Reading a Minibinder Interface on Coenzyme PQQ Synthesis Protein D

The surface covered by the binder ran across strands and loops of the target and onto its neighboring helices, mixing nonpolar side chains with charged ones. The target was coenzyme PQQ synthesis protein D from Terasakiella, possibly a single domain of it, and the binder had 86 residues.

Target sequence: MVWRKTLENSPIRLNDSPAINPVYVFRWEESQQAHMLLYPEGLIKLNGPAGHIMNLIDGKRTVEDIVQALKDQFDAGDELGDDVYAFMETALDKGWIKV

Starting binder: PSASAFAEASADINLENFDPTVRKRVLLYRARAELMKFRGGKNKEEIKKLIEEIRDMLFNEDDLEKFLKKYDRAKKKAKKVIEEQQ

Folding the sequences together gives this model.
């Protein structure tokens, strides 16, 4: 992914501005020490990295903006982009986010 | 790394396995979803207000004791309003 110039099979592009699917309530749950997506049939408990990515998904930031903000926040290298893309593809497939 | 590396998802709607506070948030959201079915029915302005009240609680009420007090009131209101549709 990082070295490839073509994203021909990726549903997510750098200039997309993803938003959380409005069927979910995204929040930090103090009792669980975790970010969660709540919906009428249940919940999804997110790990630390997923929670940090979801915090930046606001329908305004592009994918590129999100990756850069996370790189700055965690003083991370270029490999972070691969992790962000992998999460976003999963989130899109599961209906957690929309592009 | 697999998609599961970023999230644990519960497809099981058996709420007994979750912390009581989290369980109540899901039950309140479930009540909101039920209210949504009656938006065009009798008392639609009251229903709309309650739908928004519940969403505000889910997003913004972080104090546990305040949440629990509001939960009891909101759940009771939702039950009454839904019964009035039947």
């Amino acid at each position: 992914m990082v070295w490839r110039k073509t994203l021909e099979n990726s549903p997510i592009r750098l200039n997309d501005s993803p938003a959380i699917n409005p069927v979910y309530v995204f929040r930090w749950e103090e009792s669980q020490q975790a970010h969660m997506l709540l919906y009428p049939e249940g919940l999804i408990k997110l790990n630390g990295p997923a929670g940090h990515i979801m915090n930046l998904i606001d329908g305004k930031r592009t994918v590129e903006d999100i990756v850069q903000a996370l790189k700055d926040q965690f003083d991370a290298g270029d490999e972070l982009g691969d992790d962000v893309y992998a999460f976003m593809e999963t989130a899109l497939d599961k209906g957690w986010i929309k592009v | 790394p697999s998609a599961s590396a970023f999230a644990e998802a519960s497809a099981d709607i058996n709420l007994e396995n979750f912390d009581p506070t989290v369980r109540k948030r899901v039950l309140l959201y479930r009540a909101r979803a039920e209210l949504m079915k009656f938006r065009g029915g009798k008392n639609k302005e009251e229903i709309k207000k309650l739908i928004e009240e519940i969403r505000d609680m889910l997003f913004n009420e972080d104090d546990l004791e305040k949440f629990l007090k509001k939960y009891d009131r909101a759940k009771k209101k939702a039950k009454k309003v839904i019964e009035e549709q039947q």

At the start, the binder's opening loop lay near target N47, P49 and W96, its short strand near I44, and its two helices over V25, R27, E29 and L38 to L43. Every structure and every shift in binding described here was computed, and none was measured. Each mutant was made from, and compared with, the best design so far, called the template.

Mutant 1. Four changes were made together: S10A, I13V, R25E and Y29L. Binder S10 and I13 had only grazed target L43 and E41, respectively. Binder R25 had lain against target R27 and L38 and formed a salt bridge with E29, while binder Y29 had rested on target V25, L38, Y39 and P40 and hydrogen-bonded to the V23 backbone. The mutant's predicted affinity was lower than the template's. No reliable bound structure emerged. R25E would have set one acid beside another, a plausible cost, but the blame could not be assigned to any single change.

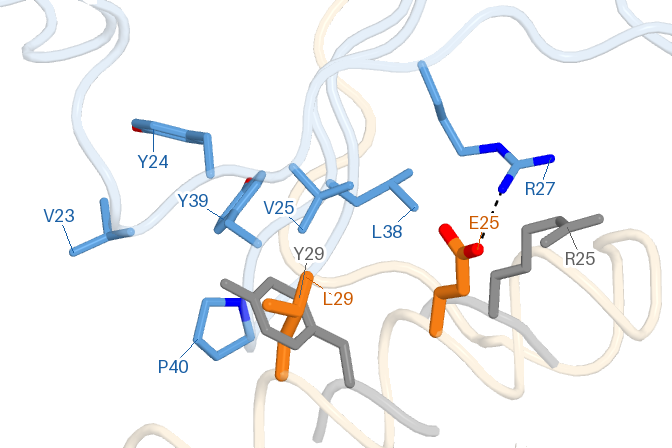
Y29L and R25E near target V25, R27, L38, Y39 and P40, with old side chains in gray, new ones in orange and target residues in blue. Throughout, dashed lines are the polar contacts of just the one model drawn; the discussion ignores those that don't recur across predictions.

Mutant 2. A7I enlarged an alanine in the binder's opening loop that had touched target W96. In silico, the change lowered affinity. The mutant could not be placed on the target with any certainty. Isoleucine branches close to the backbone, and it may have needed more room than this position offered.

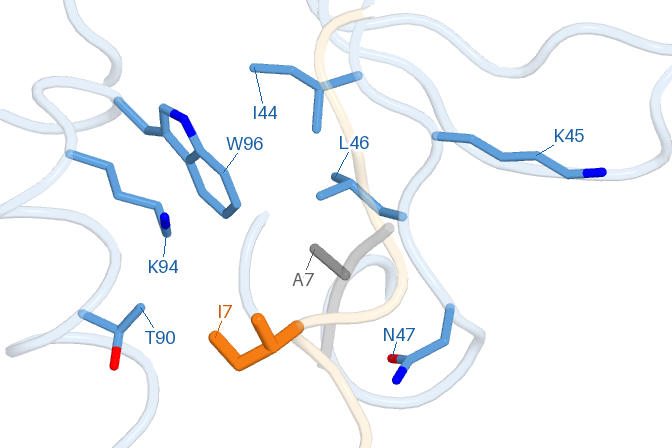
A7I with target I44, K45, L46, N47 and W96.

Mutant 3. Y29L was made alone, in the binder's first helix, where the tyrosine had covered target V25, L38, Y39 and P40 and bonded to the V23 backbone. What it produced was tighter predicted binding, and the mutant became the template. Leucine gave up the hydrogen bond but kept the same packing partners, so a compact nonpolar side chain apparently suited this patch. The opening loop also rearranged, with binder F6 reaching target A86 and T90, which may have contributed. The loss in mutant 1 therefore seemed to involve its other changes.

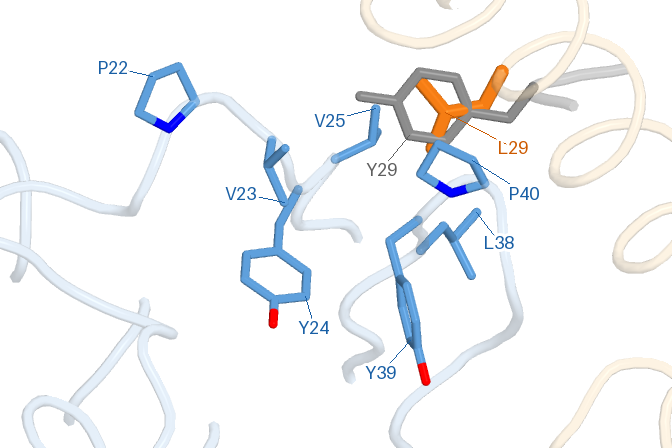
Y29L with target V23, V25, L38, Y39 and P40.

Mutant 4. A3F, S4F and A5G altered the opening loop, and V22I the first helix. Binder A3 had touched target K94 and W96, S4 had lacked a lasting partner, A5 had made a backbone hydrogen bond to N47, and V22 had leaned on E29. Computed affinity was higher than the template's, and all four changes were carried forward. The binder shifted on the target, and F4 settled among target P49, H52, I53, L70, F74 and L80. Binder I22 added contact with target M36, whereas F3 found no stable partner and G5 only brushed P49 and D83. Burying a ring in a largely hydrophobic pocket was an attractive explanation, although this mutant did not separate the four contributions.

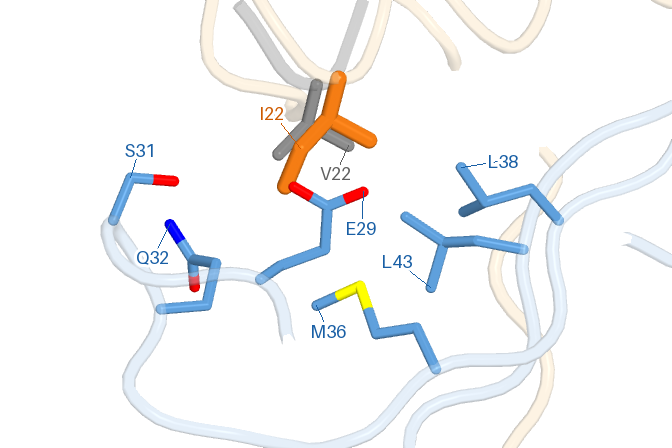
V22I with target E29, S31, Q32, M36, L38 and L43.

Mutant 5. A11K replaced an alanine in the binder's strand that had made glancing contact with target Y39, L43 and I44. In silico, affinity dropped sharply. No dependable complex was obtained. The alanine's light contacts may have concealed a confined, mostly nonpolar space, poorly suited to a long charged side chain.

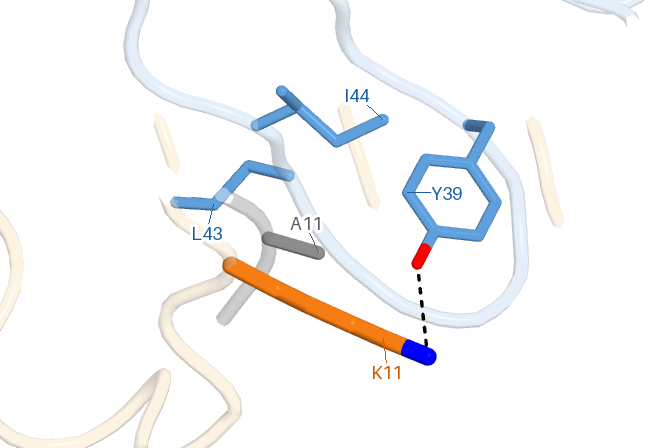
A11K with target Y39, L43 and I44.

Mutant 6. This mutant combined F4Y, D12E, R30D and F59H. Binder F4 had filled the pocket around target I53, and D12 had paired backbone to backbone with L43. Binder R30 had rested on target P40 and bonded to its backbone, and F59, in the second helix, had touched V25 and R27. The result was much weaker predicted binding, with no trustworthy placement. A hydroxyl in a greasy pocket, a lost hydrogen-bond donor and a more polar ring against V25 were all possible costs, but their effects could not be untangled.

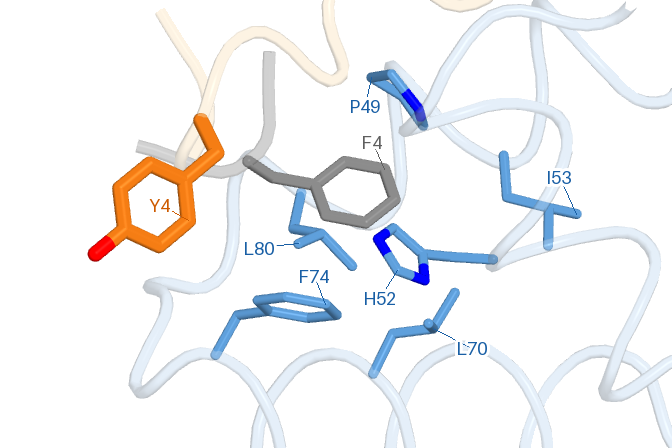
F4Y with target P49, H52, I53, L70, F74 and L80.

Mutant 7. S10V changed a strand residue whose backbone had hydrogen-bonded to that of target K45. The mutant's modelled affinity was far below the template's, and its position on the target was unresolved. Valine normally suits strands and can make the same backbone bonds, so the contacts did not explain the loss. The small size or the hydroxyl of serine may have mattered.

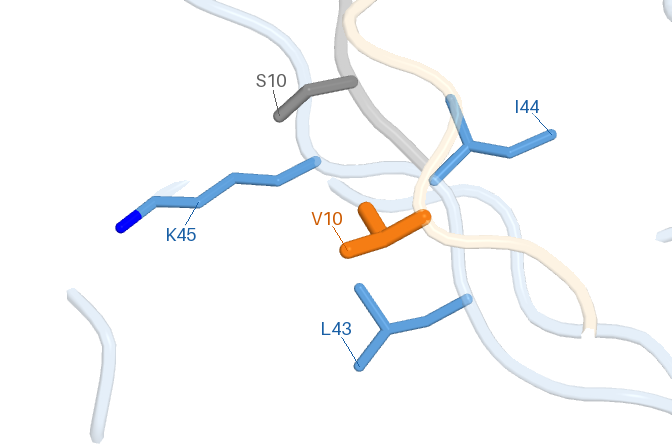
S10V, laid onto the template's pose, with target L43, I44 and K45.

Mutant 8. D12N removed the charge from a strand residue that had both packed against target L43 and paired with its backbone. In silico, the change reduced affinity. The backbone bond survived, but the packing on L43 was lost, as were the contacts of binder I13 with target E41 and binder F18 with G42. New contacts with target D83 and Q32 apparently did not compensate. The aspartate may have helped to hold the following loop in place.

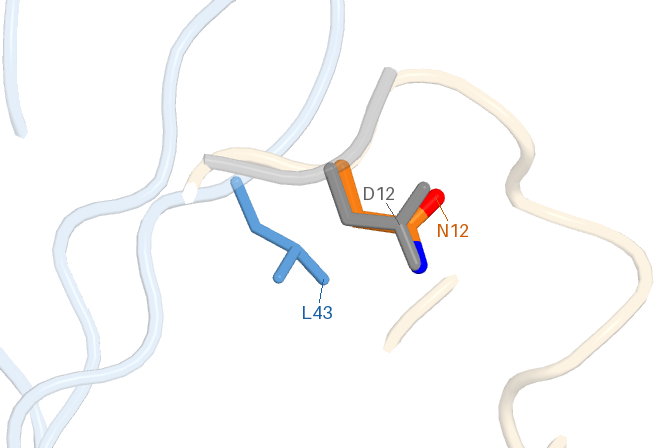
D12N with target L43.

Mutant 9. F4D, E8I, R25N and F59Y were introduced together. Binder F4 had occupied the hydrophobic pocket, E8 had made backbone hydrogen bonds with target N47, R25 had formed the salt bridge with E29, and F59 had lain on V25 and R27. What the set produced was far weaker computed binding. No credible bound arrangement was found. Putting a carboxylate among nonpolar side chains is usually costly, and asparagine cannot form a salt bridge, but neither change was isolated here.

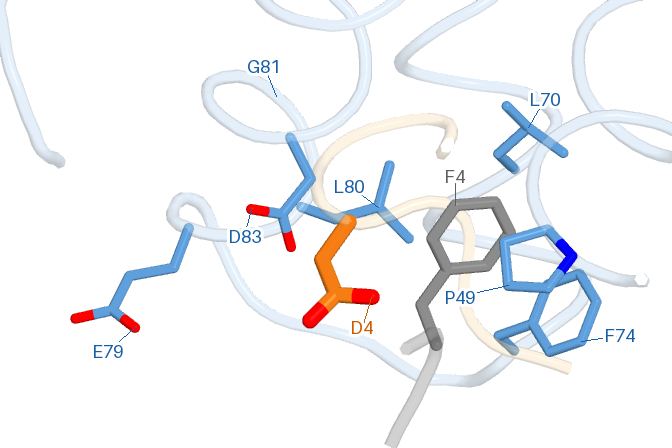
F4D, laid onto the template's pose, with target P49, L70, F74, L80 and D83.

Mutant 10. F4S alone restored the original serine, removing the ring that had sat among target P49, H52, I53, L70, F74 and L80. Predicted affinity was much lower than the template's. The serine only skimmed target D83, and binder A7 lost its hold on P49, A50 and F87. Binder F3 moved onto target P49, I53 and L80, yet did not make up the difference. This single change supported F4 as an anchor, and it was consistent with the losses in mutants 6 and 9, which had also replaced it.

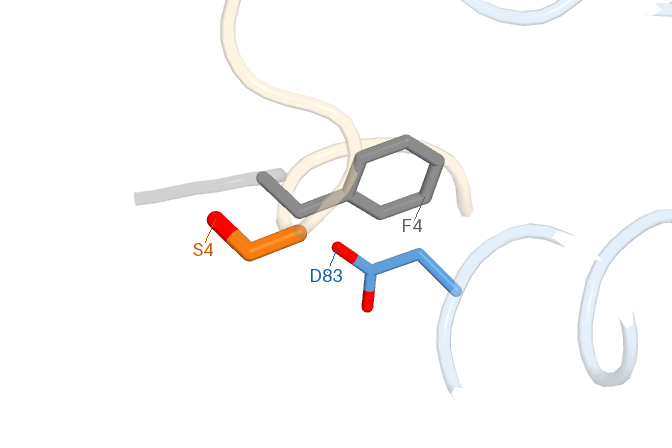
F4S, with the old binder laid onto the new pose, beside target D83.

Mutant 11. R30W replaced the first-helix arginine that had lain on target P40 and hydrogen-bonded to its backbone. In silico, affinity fell steeply, and no convincing complex remained. A rigid indole probably could not reproduce the reach of arginine toward the backbone carbonyl. Mutant 6 had also lost this arginine, though among other changes.

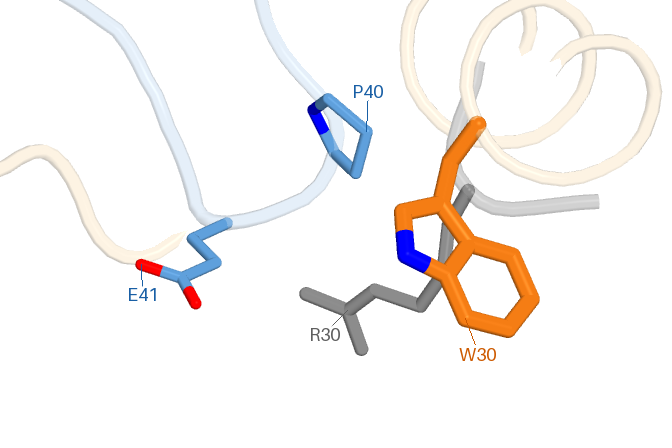
R30W, laid onto the template's pose, with target P40 and E41.

Mutant 12. D12Q put a longer, neutral side chain at the strand position that had touched and paired with target L43. Predicted binding was probably weaker, though the call was uncertain. Glutamine kept both interactions with L43, but binder I13 again lost contact with target E41. Both amides had thus disturbed the next residue, hinting that aspartate helped to position it.

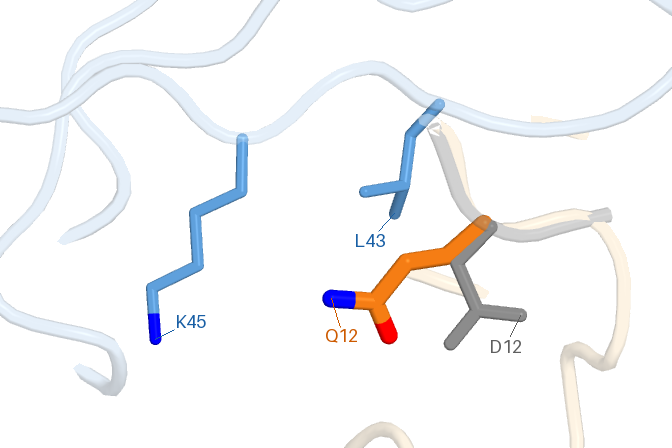
D12Q with target L43 and K45.

Mutant 13. I13R changed the loop residue just past the binder's strand, where isoleucine had packed against target E41. The mutant's computed affinity was far higher, and it became the template. Arginine kept the contact with E41 and added a hydrogen bond to target Y39. Its long chain apparently preserved the packing while its polar tip reached a new partner. A positive charge near E41 may also have helped, although no salt bridge was seen.

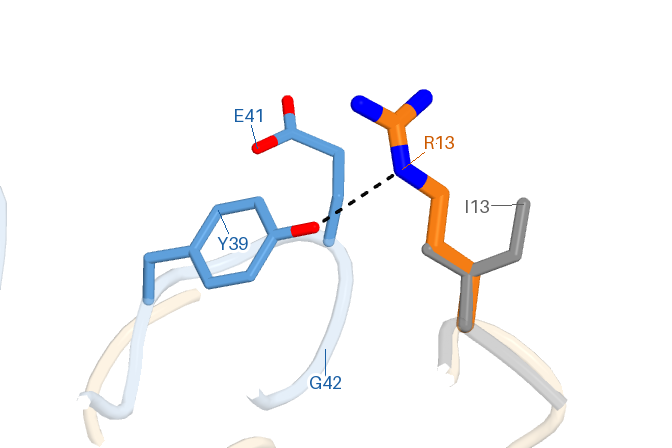
I13R with target Y39, E41 and G42.

Mutant 14. S10I replaced the strand serine whose backbone had paired with target K45. In silico, the change weakened binding. The backbone bond persisted, and isoleucine gained no new contact. Both branched nonpolar residues tried here had fared worse than serine, but the contacts did not show why, nor why the smaller valine had cost more against its own template.

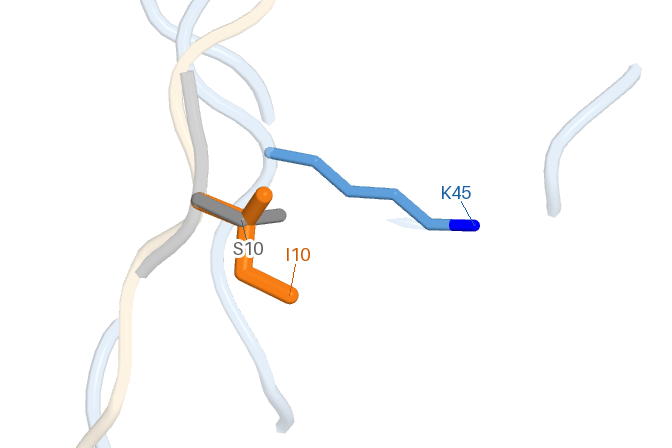
S10I with target K45.

Mutant 15. I22K placed a charge near the start of the first helix, where isoleucine had rested on target E29 and M36. What it produced was much weaker predicted binding, with no well-defined complex. Although lysine might have paired with E29, the position seemingly called for nonpolar packing, which valine and isoleucine had both supplied.

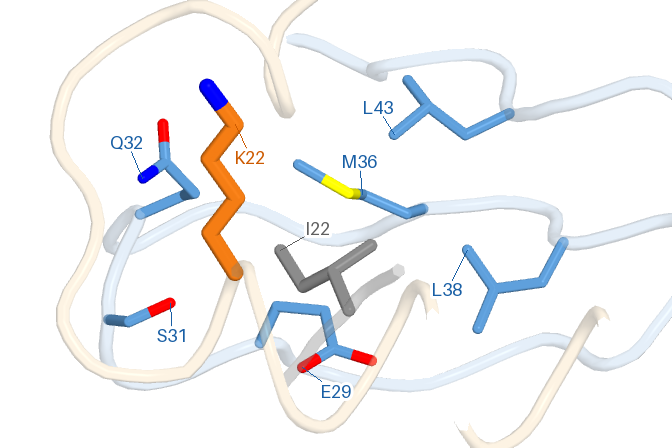
I22K with target E29, S31, Q32, M36, L38 and L43.

Mutant 16. R55E reversed the charge of a second-helix residue that had made no persistent contact with the target. Modelled affinity was about the same, and the template was retained. Glutamate found no partner either. Elsewhere, the salt bridges from binder R25 to target E29 and binder D62 to target R27 disappeared, along with the backbone bond from binder L58 to R27. Binder I22 gained contact with target L38, and binder R32 bonded to the P22 backbone. These gains and losses may have roughly cancelled.

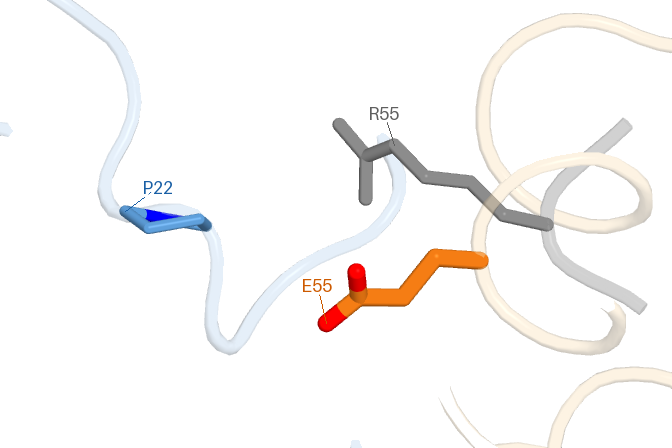
R55E with target P22.

The best design overall was mutant 13, which carried A3F, S4F, A5G, I13R, V22I and Y29L. Its modelled interface was well defined, and it was predicted to bind far better than the starting design.

Final binder: PSFFGFAEASADRNLENFDPTIRKRVLLLRARAELMKFRGGKNKEEIKKLIEEIRDMLFNEDDLEKFLKKYDRAKKKAKKVIEEQQ

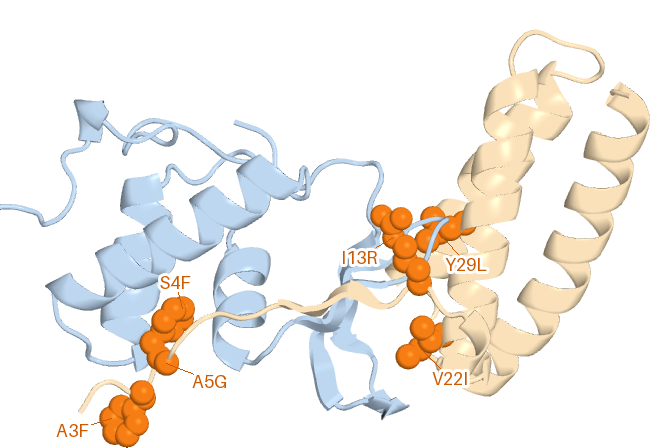
The whole final complex, with the target in pale blue, the binder in pale orange and side chains that differ from the start as orange spheres.

The predictions favored a binder that gripped this target in three places. In the opening loop, they favored phenylalanine at position 4, buried in the pocket around target I53, L70, F74 and L80, with a small residue at 7. Along the strand, they favored backbone pairing with target N47, K45 and L43 through binder positions 8, 10 and 12, with serine at 10, alanine at 11 and aspartate at 12, followed by arginine at 13 reaching target Y39 and E41. In the first helix, they favored an aliphatic residue at 22 against target M36, leucine at 29 on the V25, L38, Y39 and P40 patch, and arginine at 30 for the P40 backbone. Binder R25, L58, F59 and D62 also met the target but were never tested singly.

The predictions argued against emptying the pocket at binder position 4, adding branched bulk at 7 or 10, placing lysine at 11 or 22, exchanging D12 for an amide, and putting tryptophan at 30.